Side-chain edits in a minibinder against a Corynebacterium regulator

The target was a putative transcriptional regulator from Corynebacterium.

Target sequence: MRNGDQQTTTRTTPTKRPSKPALLSDPQKLIETANLFKALDSSIRLHIIELLAQRDHFVYELVETLGSSQPLISQHLRVLRKASIVDCQRNGRLITYSLCCRDILKVINLAAVTCKKAKPN

Starting binder sequence: SELYARLMAEIEEEYKNNPELLAEMMAKLEQYIRENPDASDEELEDFFEQMESYVFAKYVIRNGLLELLQ

This is the structural model for those sequences.
Amino acid sequence: MRNGDQQTTTRTTPTKRPSKPALLSDPQKLIETANLFKALDSSIRLHIIELLAQRDHFVYELVETLGSSQPLISQHLRVLRKASIVDCQRNGRLITYSLCCRDILKVINLAAVTCKKAKPN
Amino acid sequence: SELYARLMAEIEEEYKNNPELLAEMMAKLEQYIRENPDASDEELEDFFEQMESYVFAKYVIRNGLLELLQ
């Protein structure tokens, strides 16, 4: 087994070393990956992620910056938390949201430029 | 519901010395129940936690009080 790229399987495989198992050969990983992209399929949620990448926020601050209602922002945060992209901490009556999966920024940045010609701002 | 009555009593006691906060929290909780009569206890508790944090953070930030609560 060679070349981290997809290979047509041969019917004869001697002692090839397995590379890491392909992500798509694990049905659970396929489902988890699809769910991750569903969590990113929202411009508001991408904006929340960018804000949390800069610093932690209270829900009030996200509401003020994004101009959406508190229930809607709380629902978006719930989606991101279920996907393990953000987490929250309670300190007294204040709930602070933070980005707990910073690698998500690499996925977002790559997606922003992949498969299309970027235009200047 | 019994959770709704408990939550109302809790904010009345917690915010008795801040009528602005109390009035807003009571109004939002009443509105939620009116709009969601079939909410589970878990949904009501989640709503309450998010609403309380939002209202309280708005109050402390707009009044310049955040540093006192670090």
């Amino acid at each position: 087994m060679r070349n981290g790229d997809q290979q047509t399987t041969t019917r004869t495989t001697p002692t090839k070393r397995p590379s890491k198992p392909a992500l798509l050969s694990d049905p659970q990983k396929l489902i988890e990956t699809a769910n991750l992209f569903k969590a990113l399929d929202s411009s508001i949620r991408l904006h929340i992620i960018e804000l949390l990448a800069q610093r932690d926020h209270f829900v009030y601050e996200l509401v003020e910056t994004l101009g959406s209602s508190q229930p809607l922002i709380s629902q978006h945060l719930r989606v991101l938390r279920k996907a393990s992209i953000v987490d929250c901490q309670r300190n007294g009556r204040l709930i602070t949201y933070s980005l707990c999966c910073r690698d998500i920024l690499k996925v977002i940045n790559l997606a922003a430029v992949t498969c299309k010609k970027a235009k200047p701002n | 519901s019994e959770l709704y009555a408990r939550l109302m009593a809790e904010i009345e006691e917690e915010y008795k010395n801040n009528p602005e906060l109390l009035a807003e929290m009571m109004a939002k909780l009443e509105q939620y129940i009116r709009e969601n009569p079939d909410a589970s206890d878990e949904e009501l508790e989640d709503f309450f936690e998010q609403m309380e944090s939002y209202v309280f953070a708005k109050y402390v930030i707009r009044n310049g009080l955040l540093e006192l609560l670090q």

Every structure and effect described here came from a computational prediction, not a measurement.

Relative to the starting design, Q50E/L66V was predicted to disfavor complex formation. In the binder's third helix, E50 kept the glutamine's hydrogen bonds to target S74 and Y97. The shorter V66, in a loop, lost the leucine's contact with target F58, and binder I61 left that ring too, although binder L69 moved onto it. Either the altered packing or the new charge could have been responsible.

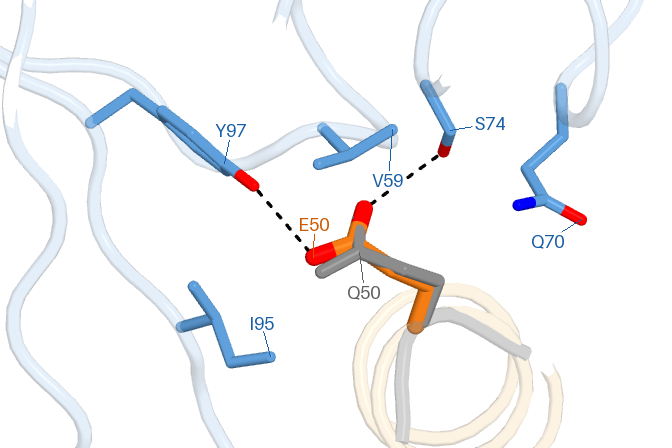
Q50E near target S74, I95 and Y97, with the old side chain in gray, the new one in orange and target residues in blue. Dashes in these pictures mark polar contacts in a single prediction; the text counts only contacts that most of the models share.

Carrying F56L/K58F, the mutant was predicted to bind far worse than the working design, which was still the starting sequence. Binder F56 had rested against target R93 and L94, and binder K58 against target Y60. The mutant could not be placed reliably, so its contacts were unknown. Losing a flat ring beside the arginine may have hurt, but so may replacing the lysine.

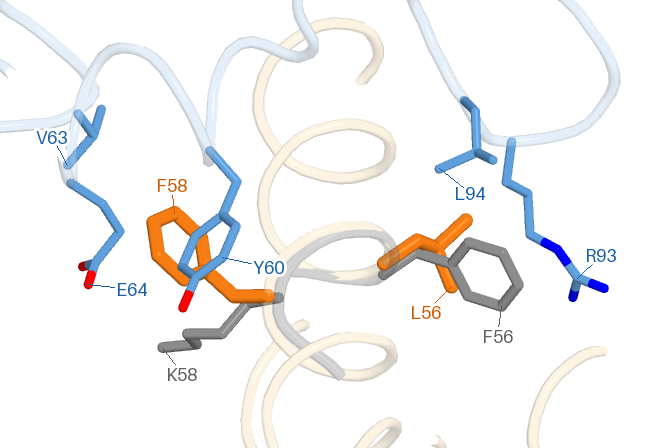
F56L/K58F overlaid on the earlier design's pose, with target Y60, E64, R93 and L94.

With R62M/L66R, predicted binding went down sharply. Binder R62 had hydrogen-bonded to target Y60, and binder L66 had touched target F58. Methionine is a poor hydrogen-bonding partner, and arginine put a charge where a hydrophobic contact had been. With no dependable model of the complex, both remained only possible causes.

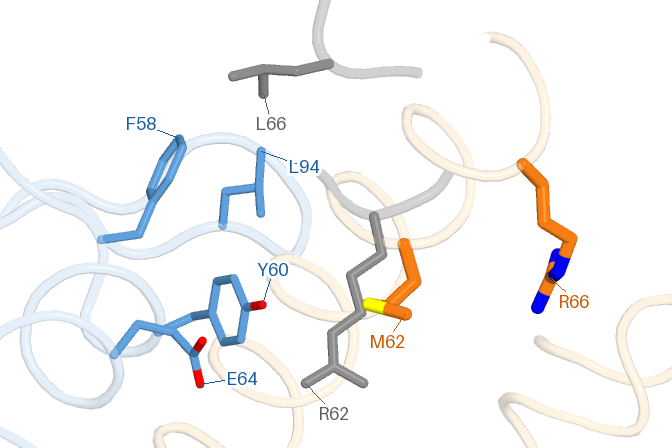
R62M/L66R superimposed on the earlier design's pose, beside target F58, Y60, E64 and L94.

Once Y15W/Y54A was introduced, the modelled interaction weakened greatly, and the binder's placement became uncertain. Y15, in its first helix, had leaned on target R93, while Y54, in the third, had covered target Y60, V63 and Q70. Alanine probably left that patch bare, though the bulkier tryptophan could also have fitted badly.

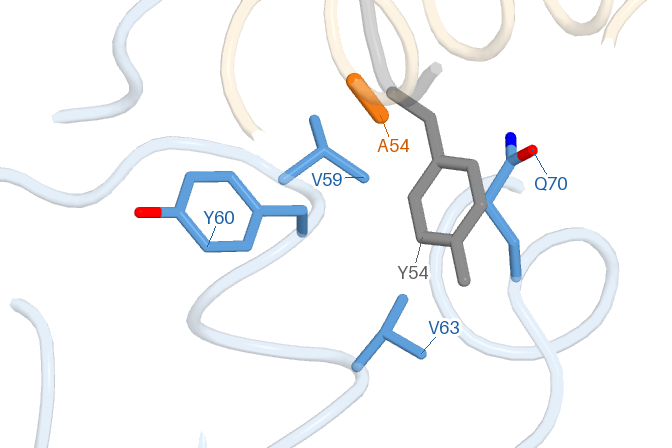
Y54A with target V59, Y60, V63 and Q70.

Relative to the working design, E49Y seemed to disfavor complex formation in the prediction. Binder E49 had formed a salt bridge with target R90, and the tyrosine lay against that arginine instead. In this background, ring packing apparently did not repay the lost charge pair.

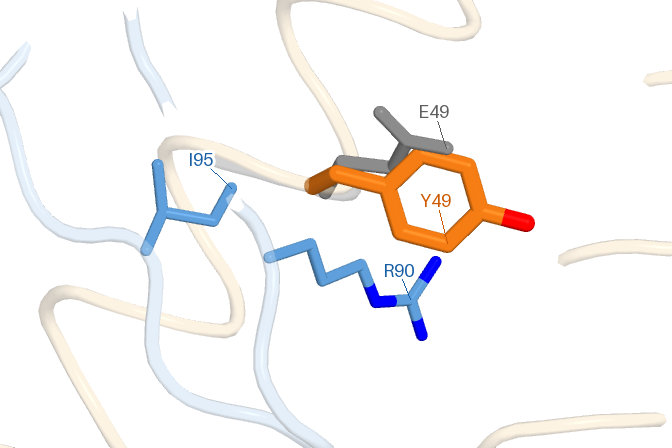
E49Y next to target R90 and I95.

Carrying E52R, the binder was expected to bind far worse than the working design. Its E52 had paired with target R90 and touched target R93, whereas the mutant had no trustworthy docked arrangement. Reversing the charge would both remove a salt bridge and bring like charges together, a plausible reason for so large a drop.

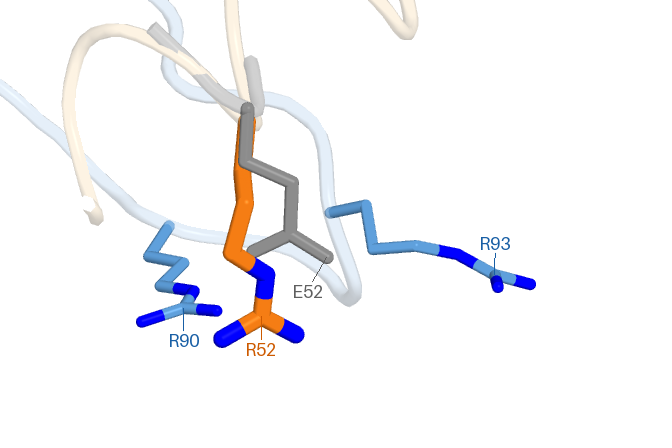
E52R laid over the earlier design's pose, near target R90 and R93.

For S53W/F56D, computed binding fell steeply, and no clear binding mode emerged. The binder's small S53 had sat close enough to hydrogen-bond to the backbone of target R93 and I95, so there was probably little room for tryptophan. Aspartate also removed the ring that had lain against target R93 and L94.

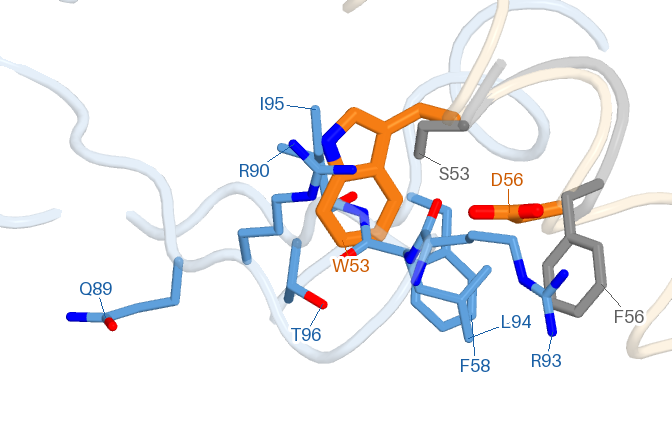
S53W/F56D placed on the earlier design's pose, with target R90, R93, L94 and I95.

Once E14Q was introduced, the predicted interaction weakened severely. E14 had reached from the binder's first helix to lie against target R93 and form a salt bridge. Glutamine is nearly the same size but neutral, so this single edit suggested that the charge itself mattered, although the mutant's structure was too uncertain to inspect.

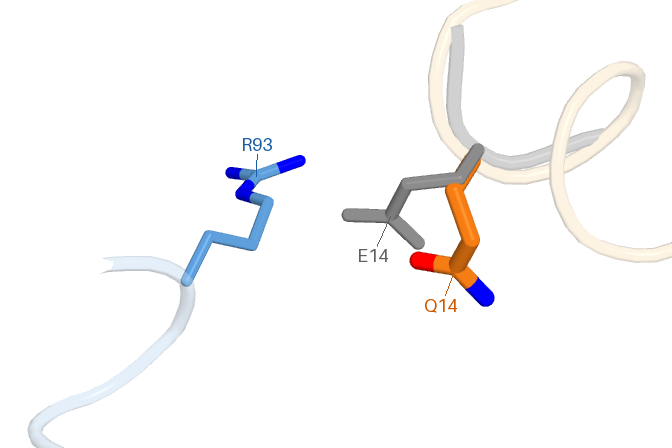
E14Q overlaid on the earlier design's pose, beside target R93.

Compared with the working design, E52Q/S53N was predicted to strongly disfavor the complex. Binder Q52 lost the salt bridge to target R90 and only grazed target R93. Binder N53 still touched target I95, but without the serine's backbone hydrogen bonds, and binder Q50 lost its bond to target Y97. Even these mild substitutions seemed to unravel the polar network.

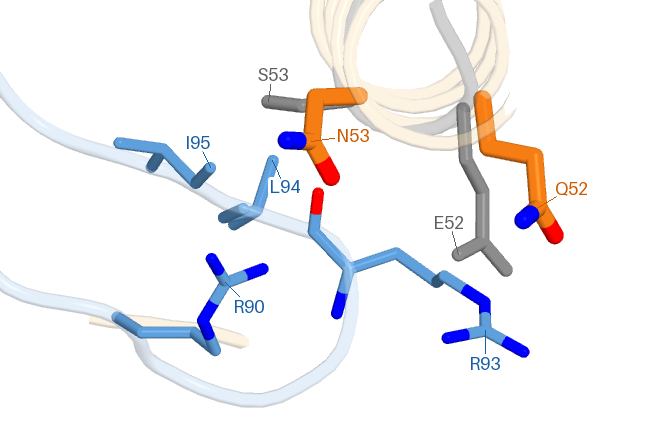
E52Q/S53N with target R90, R93, L94 and I95.

Carrying Q50D/S53D, the mutant bound worse than the working design in the prediction. Binder D50 paired with target R78, and binder D53 with target R90, but the original hydrogen bonds at both positions disappeared. Binder D46 also lost its own bridge to R78, and binder Y15 and E52 came away from target R93. The new salt bridges apparently did not cover those losses.

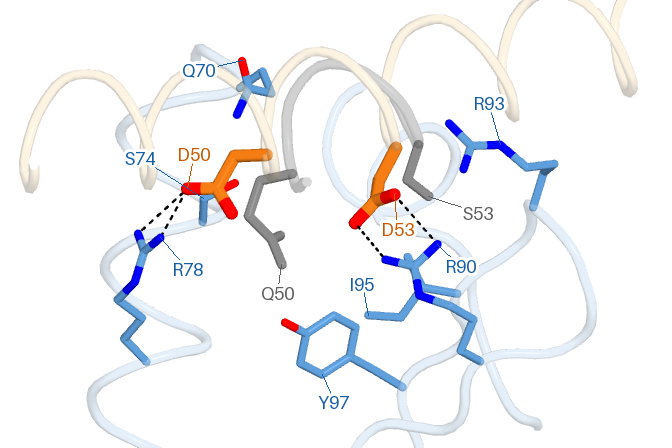
Q50D/S53D among target S74, R78, R90, R93, I95 and Y97.

With F56V/L66F, expected binding went far down, leaving no reliable picture of the complex. Valine is smaller than phenylalanine and less comfortable in a helix, so it may have failed to cover target R93 and L94. Its effect could not be separated from that of the new ring at binder position 66, where leucine had met target F58.

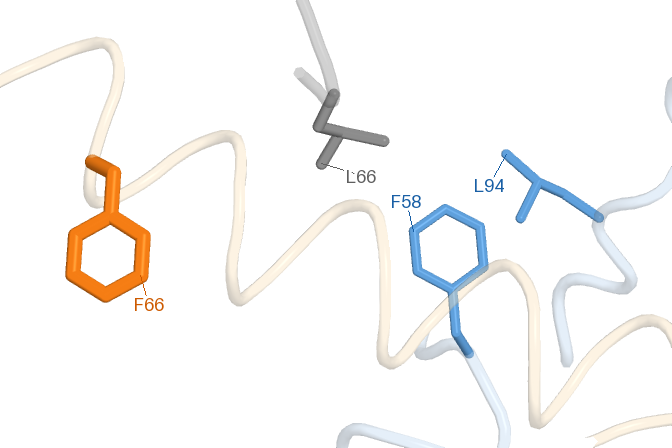
L66F superimposed on the earlier design's pose, with target F58 and L94.

After E49Q/Q50H was introduced, the modelled interaction persisted about unaltered, and the working design stayed as it was. Binder Q49 gave up the bridge to target R90, while binder H50 hydrogen-bonded to target R81 and Y97. Binder D46 gained a bridge to R81, but binder A57 and I61 left target F58. Gains and losses seemed to cancel.

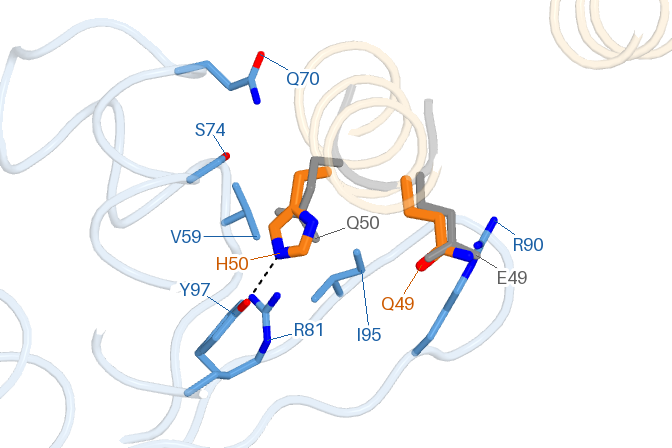
E49Q/Q50H near target S74, R81, R90, I95 and Y97.

Relative to the working design, Y4A/Q50D was predicted to favor complex formation, and both edits were carried forward. This time, with binder S53 intact, D50 kept the hydrogen bonds to target S74 and Y97 and added packing against V59 and Y97. Binder E42 gained salt bridges to target R78 and K82, and binder D46 to target R81. These may have outweighed binder E49 losing its bridge to target R90 and S53 its bond to the target R93 backbone. Binder position 4 made no lasting contact before or after, but an indirect contribution could not be excluded.

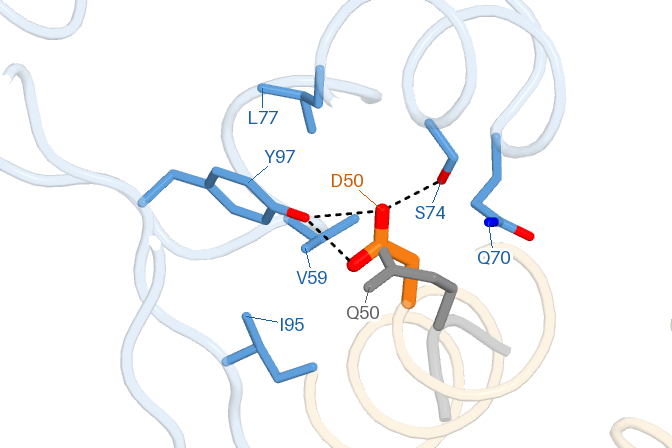
Q50D with target V59, S74, L77 and Y97.

Carrying Y32K/F56Q, the mutant was predicted to bind far worse than the new working design. Binder Q56 still touched target R93 but no longer L94, binder Y15 came off R93, and binder E42 lost its bridge to target R78. That again suggested a need for a ring at 56, although Y32K, in the second helix and out of steady contact, might have disturbed the binder's fold.

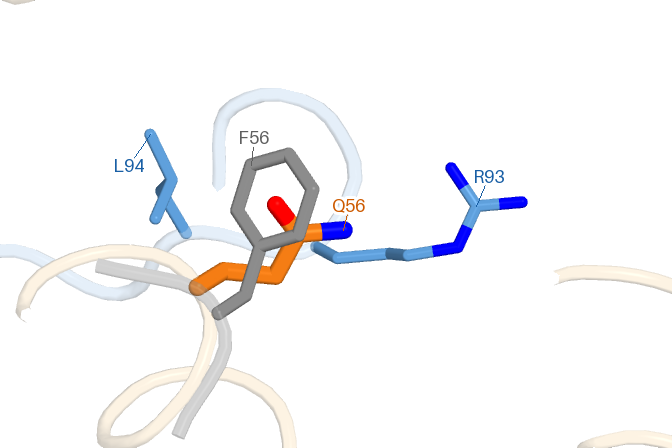
F56Q beside target R93 and L94.

With D50Y, predicted binding stayed roughly put, and the working design kept its aspartate. The tyrosine traded the hydrogen bonds to target S74 and Y97 for packing against target V59, Y60, V63 and Q70. The binder shifted, losing salt bridges to target R81 and K82, so this looked like a different fit of similar quality.

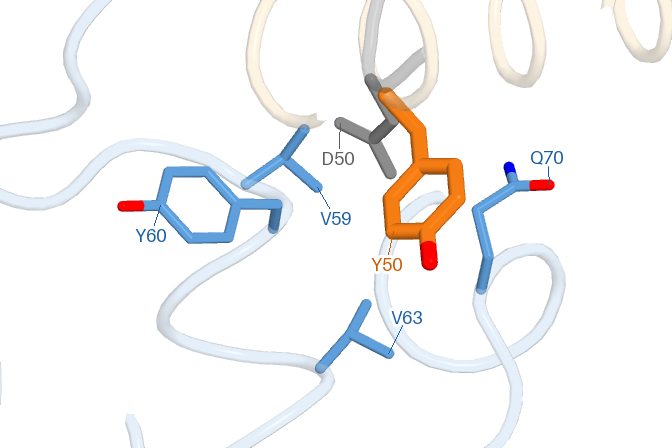
D50Y with the old binder laid onto the new pose, near target V59, Y60, V63 and Q70.

Once F47L/D50E was introduced, the computed interaction weakened greatly. Binder F47 had rested on target P71, whereas leucine merely brushed target R78. Binder E50 still bonded to target S74 and Y97, but the bridges from binder E42 to target R78 and K82, and from binder D46 to R78, vanished. The longer acid or the missing ring may have displaced this part of the helix.

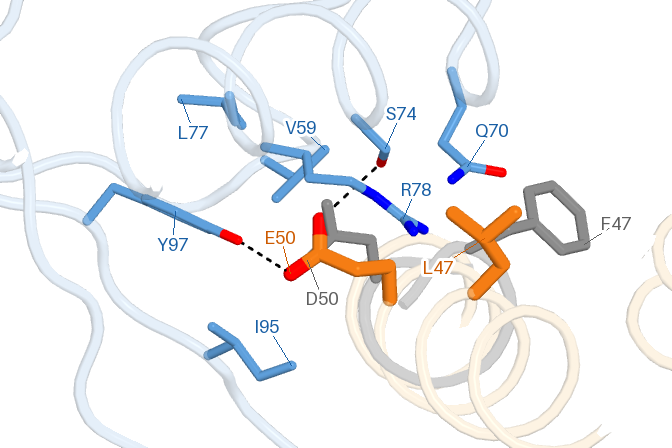
F47L/D50E with target Q70, S74, R78 and Y97.

Against the working design, E49Y/F56Y was predicted to favor the complex, and the pair was kept. Binder Y56 preserved the ring's contacts with target R93 and L94, and binder Y49 settled against target R90. E49Y alone had hurt earlier, when it cost a salt bridge, but by now the glutamate hardly reached R90, so there was probably less to lose. Which tyrosine supplied the gain remained unresolved.

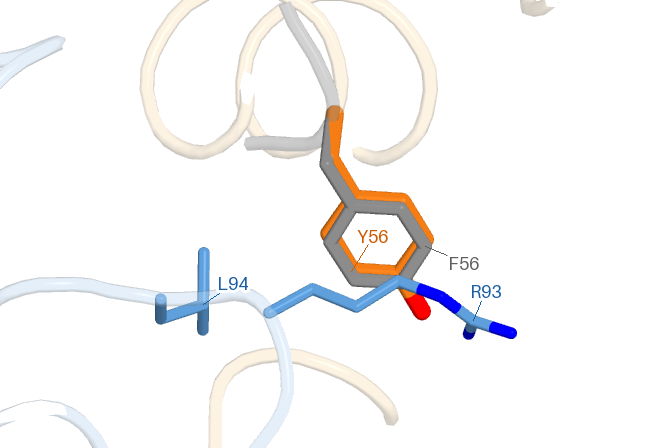
F56Y next to target R93 and L94.

Carrying L66E, the binder was predicted to bind better than the working design, and the edit was retained. By this stage the loop leucine had no stable contact with the target, and the glutamate made none either. Elsewhere, binder K58 moved from target Y60 into a salt bridge with target E64, and binder L69 came to rest on Y60. The benefit seemed indirect, and the contacts did not show how the edit caused it.

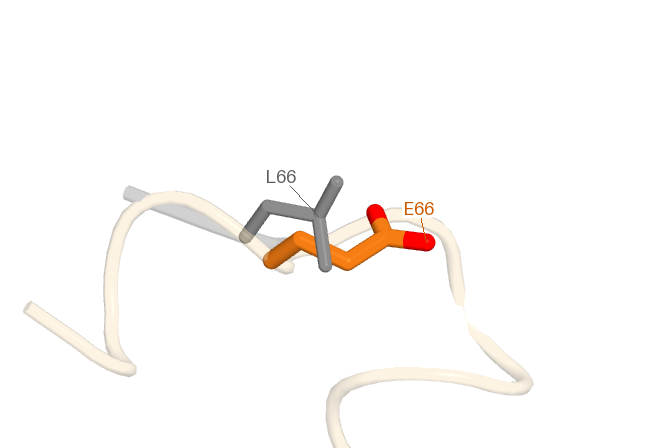
L66E, with no target residue near enough to be drawn.

The best design overall carried Y4A/E49Y/Q50D/F56Y/L66E. It had a confidently modelled interface and was predicted to bind far better than the start.

Final binder sequence: SELAARLMAEIEEEYKNNPELLAEMMAKLEQYIRENPDASDEELEDFFYDMESYVYAKYVIRNGLEELLQ

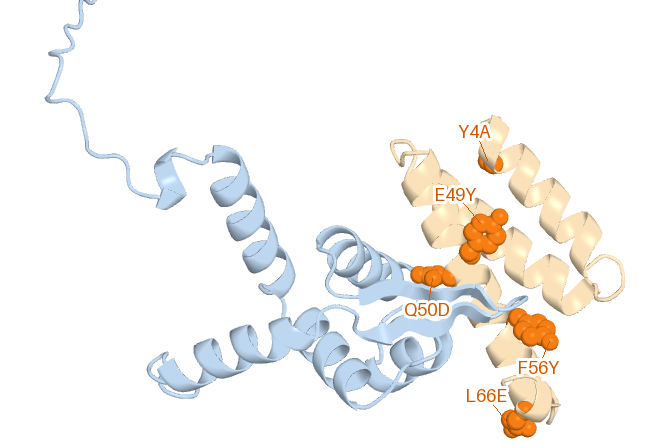
The whole final complex, with the target in pale blue, the binder in pale orange and side chains that differ from the start as orange spheres.

Taken together, the predictions favored a binder that met the target's basic residues with well-placed acids: E14 against target R93, E52 against R90, and E42 and D46 against R78, R81 and K82. Single edits gave the clearest evidence, since neutralizing E14 or reversing the charge of E52 was very costly. Acid was not welcome everywhere, however. Every mutant that replaced binder S53 fared worse, including the one with aspartate, which suggested that a small hydroxyl suited the nearby target backbone, though each carried a second edit.

The predictions also favored aromatic rings along the binder's third helix: F47 on target P71, Y54 on Y60, V63 and Q70, and phenylalanine or tyrosine at 56 on R93 and L94. Mutants lacking any of these rings did much worse, again always alongside another edit. Binder position 50 was more accommodating, with aspartate bonding to target S74 and Y97 and tyrosine doing about as well in a shifted pose, although both glutamate mutants lost ground. Tyrosine at 49 was accepted once the salt bridge there had gone, and glutamate was preferred to leucine at 66 when that position was out of contact. For predicted binding, the things to avoid were removing the acids at 14 and 52, enlarging S53 and stripping the rings from the interface helix.